Q: The target is the malonate decarboxylase acyl carrier protein from Pseudomonadota: METLSFEFPAGQPPKGRALVGVVGSGDLEVLLEPGSPGKLSIQVVTSVNGASLRWKHLFERMFDGQTPPALSIDIHDFGATPGVVRLRLEQGFEEIGHD

The starting design is an 89-residue minibinder: DNYMADIIDEHMDLIKYTLATIEAGVEVEKAMKLFRISVNRMNLSGLKSFLVNFKDYYERHARGKLNPEQRQHVEDLIAKVERLIRQKQ

Predicted starting complex, target first:
């Protein structure tokens, strides 16, 4: 298991929080909570070793040139593909926007 | 390099999820909102590639399984992507 950390520029924190996904093979669990203004913080605990660059590239594709909400995001990953990771994160962002 | 393959996986997973959800008729508004949020984050190059894959998959694998109302939902999403492309050019 590896623990990875990433930070990106962000806007204002939302009021809500969200928990999406499940702990299981080929999926992930994502907890999204309000963070410090201006910062999106992401911690990934993954069962797949040596994938830090792949995670970095995924998050860059999502957040470079964007102003996401200021969040603290905690991910527990059990081998999800980049597509599943992206879907779970977007689900979390969508749920926060309803609250 | 898995970078481009990962981008294709991301596009196809969103496409398949959205179309399957529209076909099932459960939480369709939520899926359409998620689709719009996801494409709003894409750059011009990503949007163009996404649109080609979206139209192709829809016509080949999904359109025949959808009723007219469901097809209208998909066509509204295609139009959204087309508008974003025009906006960013």

Where do they meet?

A: On a mostly helical surface of the target. The binder's first helix sets Y3, D6, I7 and E10 against a basic patch around target R54, H57, R61 and R86, while binder D13 and Y17 lie over target G83 and L87. Its second helix offers K30, K33, L34 and R41 to the target's acidic E90 and E94. All structures and effects on binding here are computed predictions, with nothing measured. Each trial is compared with the best design so far, called the parent.

Q: Does D6N strengthen binding to the target?

A: No, predicted binding gets weaker. In the parent, binder D6 rests against target R54 and P82 and forms a salt bridge with the arginine. With asparagine, the binder cannot be placed reliably. The side chain is about the same size but neutral, which suggests that the charge matters.

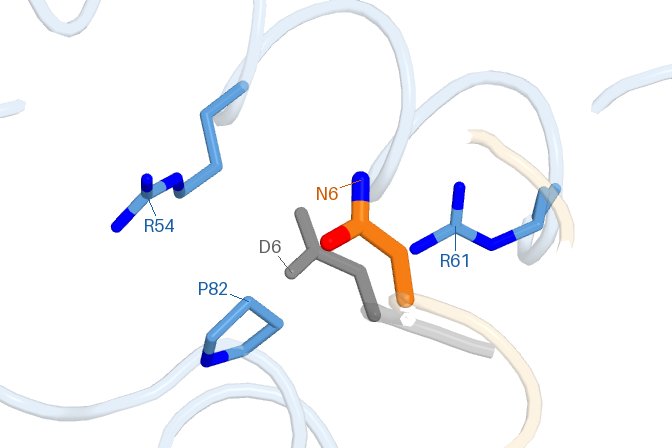
D6N near target R54, R61 and P82, with the old side chain gray, the new one orange and target residues blue. In every panel, a dashed line is a polar contact in that particular model; the text counts only contacts that most of the models share.

Q: Would E10D be a gain or a loss for binding?

A: A predicted loss. Binder E10 forms salt bridges with target R61 and R86 and lies against P82 and G83. Aspartate keeps the charge, yet no dependable binding mode emerges. Being a carbon shorter, it may fail to reach those arginines.

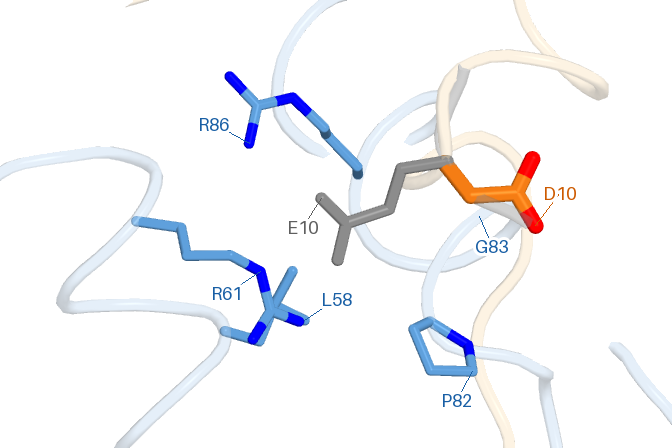
E10D laid onto the parent's pose, near target R61, P82, G83 and R86.

Q: Would E10L with I37K tighten or loosen the grip on the target?

A: Loosen it, by prediction. Leucine removes the binder's charge beside target R61 and R86, while lysine replaces a second-helix residue that only grazes target E90 and E94. Lysine might seem suited to those acids, but the complex becomes uncertain, and the effects of the substitutions cannot be separated.

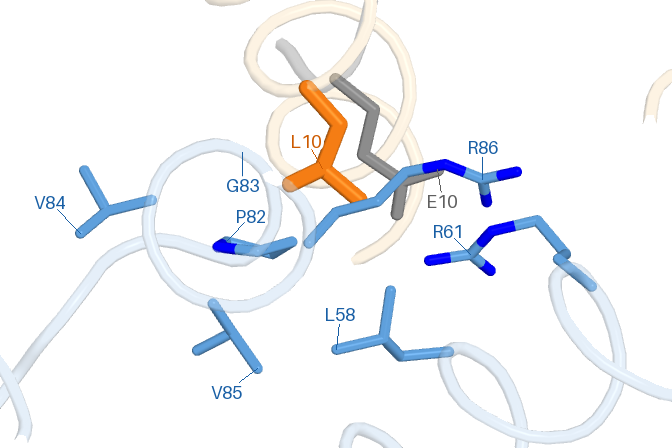
E10L laid onto the parent's pose, near target L58, R61 and R86.

Q: Does E10D with I37Y strengthen binding?

A: No, it is expected to weaken. The shorter acid now comes with a large aromatic residue at the fringe of the interface, and the binder finds no clear placement. E10D is unfavorable alone, so this trial says little about the tyrosine.

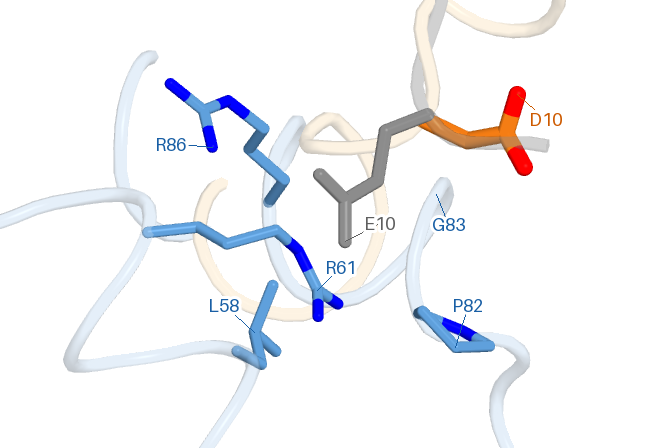
E10D superimposed on the parent's pose, beside target R61, G83 and R86.

Q: Would D6F with E10D be a gain or a loss?

A: A computed loss. Phenylalanine cannot make the salt bridge from binder D6 to target R54, and the acid facing target R61 and R86 is shortened as well. Either substitution could contribute, and the structure is too uncertain to show new contacts.

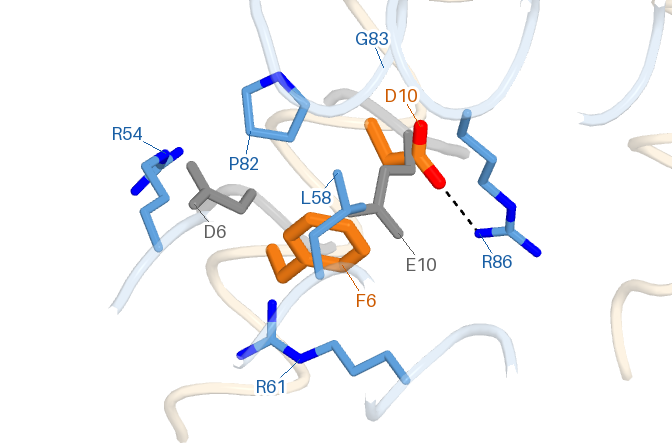
D6F and E10D among target R54, R61, P82 and R86.

Q: Would Y3H tighten or loosen the grip?

A: The prediction is a looser grip. Binder Y3, early in the first helix, leans on target H57 and R61. With histidine, the docking is unresolved. Its smaller ring, which can take a positive charge, may suit these basic neighbors poorly.

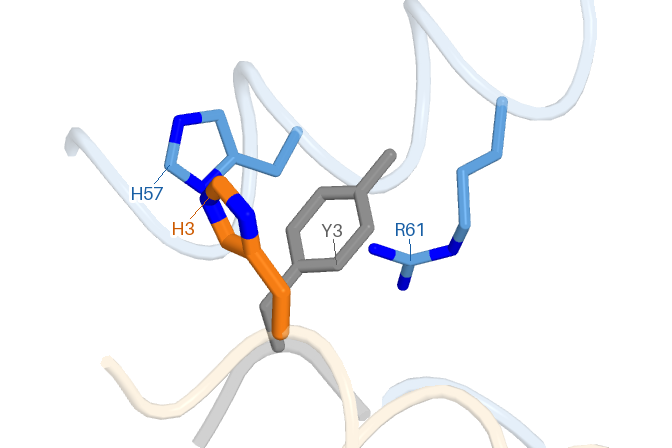
Y3H beside target H57 and R61.

Q: Does Y3E strengthen binding?

A: No, predicted binding stays about the same. Binder E3 still touches target H57 and R61 and adds a salt bridge to the arginine, while binder K30 loses contact with target E94. These changes may offset each other. The ring appears dispensable, but the parent is kept.

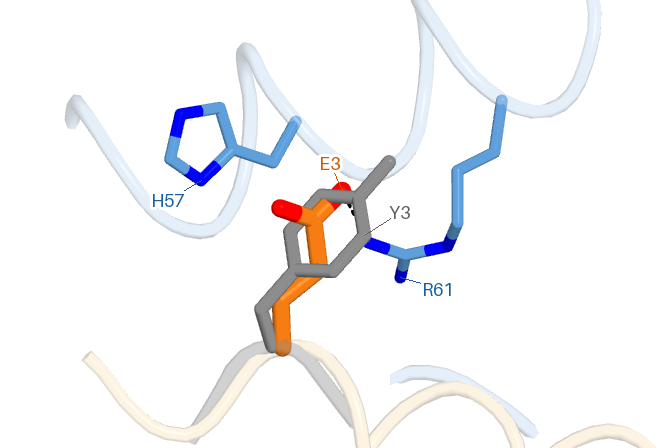
Y3E beside target H57 and R61.

Q: Would Y3W with D9Q be a gain or a loss?

A: A loss, as modelled. Tryptophan brings a bigger ring to target H57 and R61, and glutamine replaces a binder acid that only brushes target P82 and G83. No trustworthy arrangement results, so it is unclear whether bulk, lost charge or both are responsible.

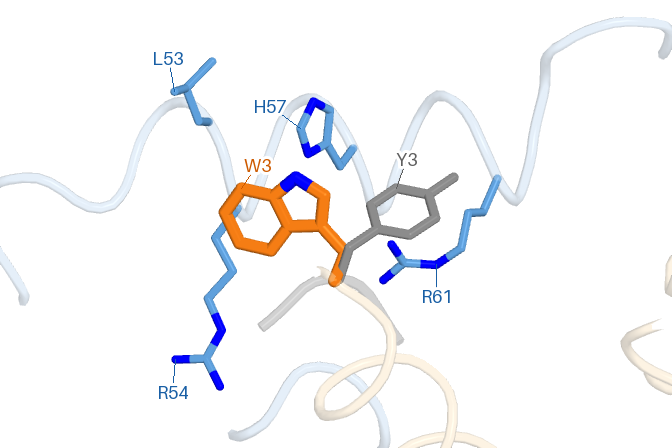
Y3W near target L53, R54, H57 and R61.

Q: Would Y3Q tighten or loosen the grip?

A: Neither, likely, going by the prediction. Binder Q3 stays against target H57 and hydrogen bonds to it and to R61, while binder K30 again parts from target E94. Polar contacts seem able to stand in for the tyrosine's packing. The parent stays.

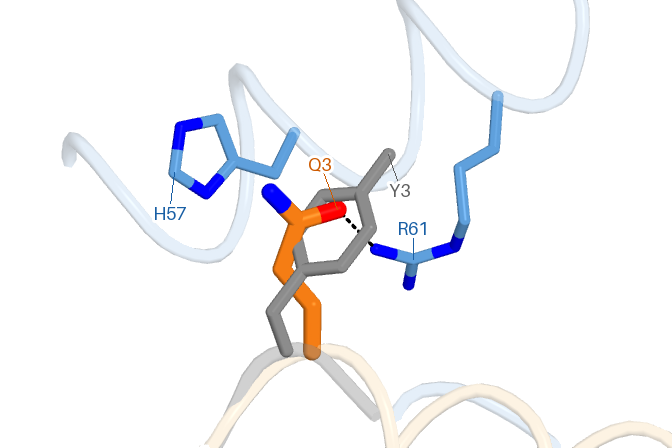
Y3Q beside target H57 and R61.

Q: Does E10W strengthen binding?

A: No, computed binding gets weaker, and the binder's position becomes doubtful. Tryptophan is bulky and uncharged, so it cannot replace the salt bridges to target R61 and R86. Taken with E10D, this suggests the site needs both charge and reach.

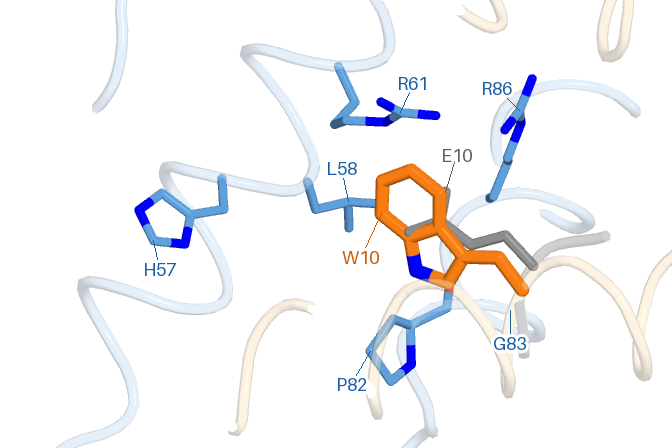
E10W among target H57, L58, R61 and R86.

Q: Would Y3H with D9A be a gain or a loss?

A: An expected loss, with no reliable complex to inspect. Histidine at binder position 3 is already unfavorable alone, and trimming binder D9 to helix-friendly alanine does not rescue it. The alanine's own effect is unknown.

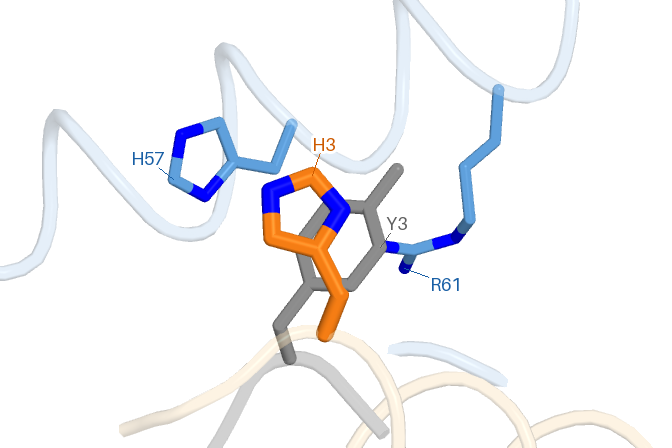
Y3H with target H57 and R61.

Q: Would L14Y tighten or loosen the grip?

A: Loosen it, in the model. Binder L14, in the first helix, has no consistent contact with the target, and the variant cannot be docked with confidence, so contacts do not explain this result. The larger side chain might disturb the binder's own packing.

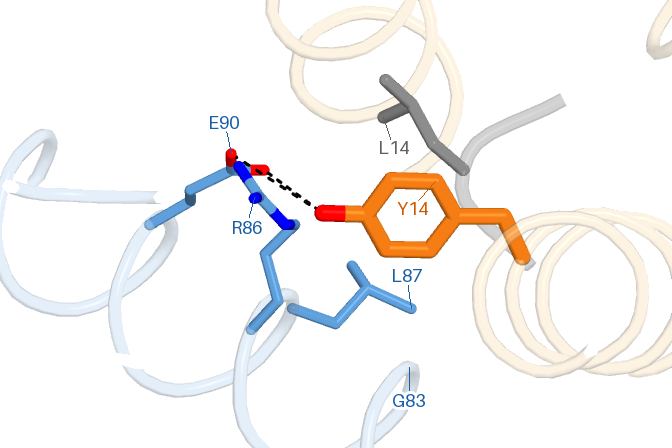
L14Y near target G83, R86, L87 and E90.

Q: Does D13V strengthen binding?

A: Yes, predicted binding is far stronger. Binder D13 touches only target G83, whereas valine nestles against G83, V84 and L87. This patch is nonpolar, so it probably favors a small hydrophobic side chain over a charge that is costly to shield from water. Elsewhere, binder D9 gains hydrogen bonds to target T81 and the G83 backbone, and binder R41 reaches target M62. The D13V design becomes the parent.

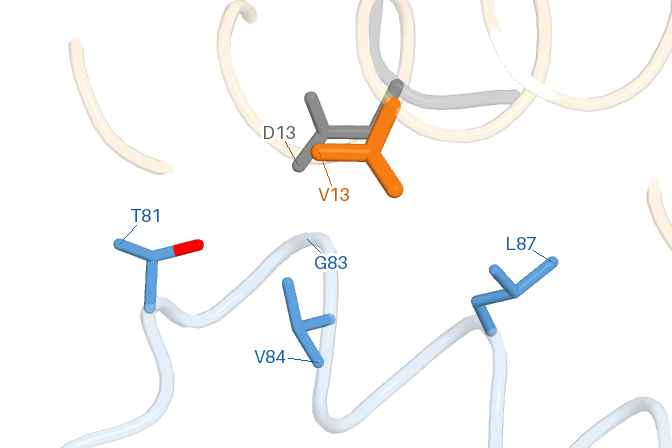
D13V beside target T81, G83, V84 and L87.

Q: On that parent, would I7W with E10Y be a gain or a loss?

A: A large predicted loss. Binder I7 rests on target R61, and binder E10 now touches target L58 as well as bridging R61 and R86. With aromatic residues at both positions, no convincing complex forms. Lost charge is a likely cause, and crowding may add to it.

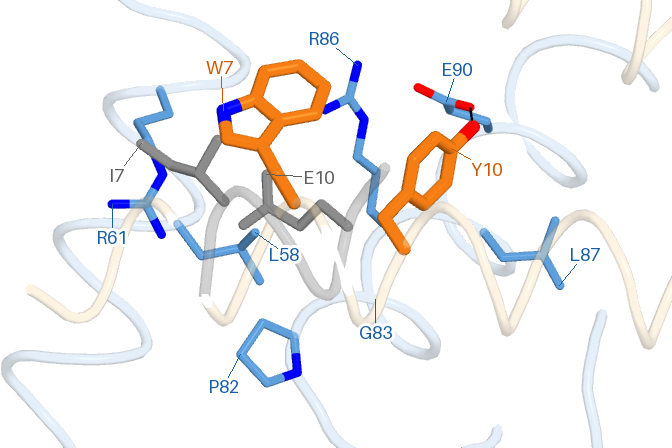
I7W and E10Y among target L58, R61, R86 and L87.

Q: Would E10L with I37Y tighten or loosen the grip?

A: Loosen it greatly, by prediction. Leucine gives up the salt bridges of binder E10, and tyrosine replaces binder I37, which in this parent sits against target E94. The placement is again uncertain. Neither substitution is isolated, but the result fits the other trials that replace E10.

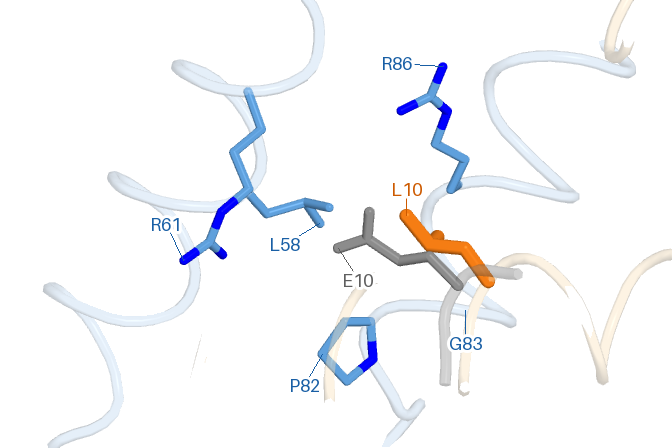
E10L among target L58, R61, P82 and R86.

Q: Does Y3E with K33R strengthen binding?

A: Yes, modelled binding strengthens. Binder E3 stays against target H57 and trades the tyrosine's packing with R61 for a salt bridge. In the second helix, binder K33 touches target E94 and H98 in the parent, whereas R33 forms a salt bridge with E94. Binder D1 also gains a hydrogen bond to target H57, and binder I37 meets target D99.

Better charge pairing on both helices is a plausible reason. Y3E alone makes little difference, but that is on another parent, so neither substitution can take sole credit. Both are carried forward.

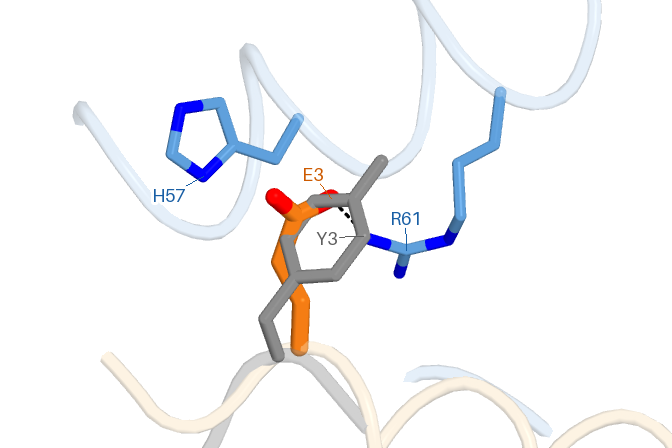
Y3E with target H57 and R61.

Q: Would D6E with S38Y be a gain or a loss?

A: A large computed loss. The longer acid at binder position 6 still touches target R54 and P82, but its salt bridge moves from R54 to R61. Binder Y38 keeps the serine's contact with target E90 and adds R86, and binder L34 reaches target E94. Meanwhile, binder D1 and E3 lose their contacts with target H57, and binder E10 leaves target L58. Either substitution may be nudging the first helix out of its seat.

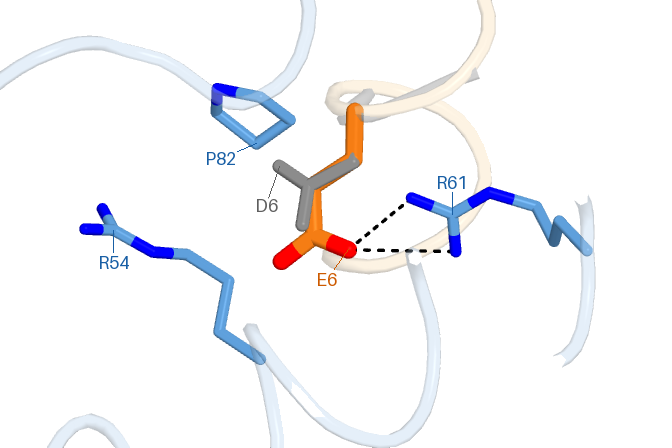
D6E beside target R54, R61 and P82.

Q: Would L34V tighten or loosen the grip?

A: It is predicted to tighten it. Binder L34 lies against target E90 and Q91. Valine keeps those contacts and adds E94, and binder R33 now settles against that same target glutamate. A shorter side chain may let the second helix fit more snugly. L34V joins the parent.

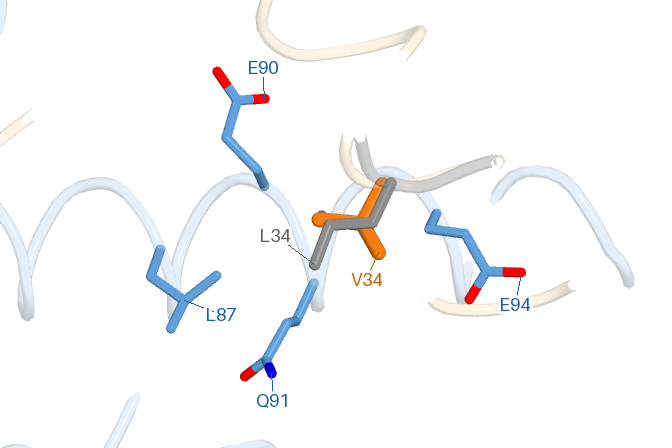
L34V beside target L87, E90, Q91 and E94.

Q: Does D9T strengthen binding?

A: No, expected binding gets weaker. Binder D9 hydrogen bonds to target T81 and the backbone of G83, whereas threonine only skims them, and binder E10 loses touch with target L58. Aspartate probably suits this spot, where a target loop enters a helix, because exposed backbone NH groups at a helix start favor a negatively charged acceptor.

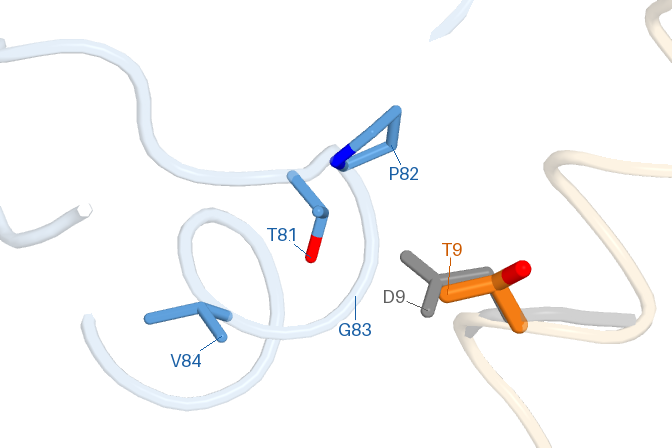
D9T beside target T81, P82, G83 and V84.

Q: Which design ranks best overall?

A: The one carrying Y3E, D13V, K33R and L34V, which has a confidently modelled interface and is predicted to bind far better than the start: DNEMADIIDEHMVLIKYTLATIEAGVEVEKAMRVFRISVNRMNLSGLKSFLVNFKDYYERHARGKLNPEQRQHVEDLIAKVERLIRQKQ

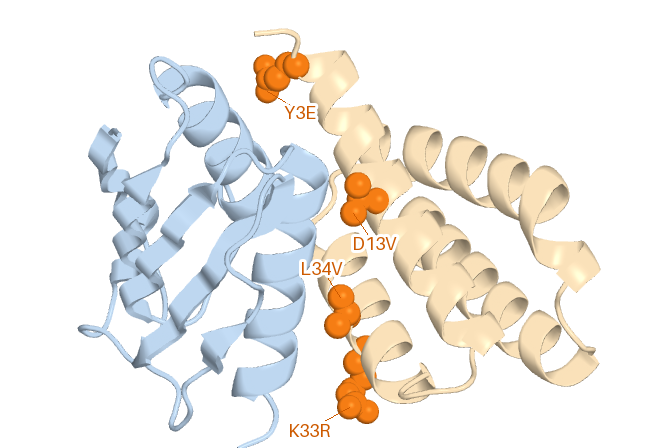
The final complex, with the target pale blue, the binder pale orange and side chains that differ from the start as orange spheres.

Q: What does this target want from a binder?

A: The predictions favor acids facing its basic patch, nonpolar side chains over G83, V84 and L87, and bases facing its glutamates.

On the binder's first helix, that means glutamate at position 10 for target R61 and R86, aspartate at 6 for target R54, and aspartate at 9 for target T81 and G83. Valine at 13 covers the nonpolar patch alongside binder Y17. Position 3 accepts tyrosine, glutamine or glutamate, with glutamate in the best design. On the second helix, the favored design has a compact valine at 34, with binder R33 and R41 pairing with target E94 and E90.

The predictions argue against shortening or replacing binder E10, neutralizing D6, or leaving aspartate at 13, and against histidine at 3, threonine at 9 and tyrosine at 14. Large aromatic residues at 6, 7, 37 and 38 also appear in poorer designs, though always with another substitution, so the case against them is less certain.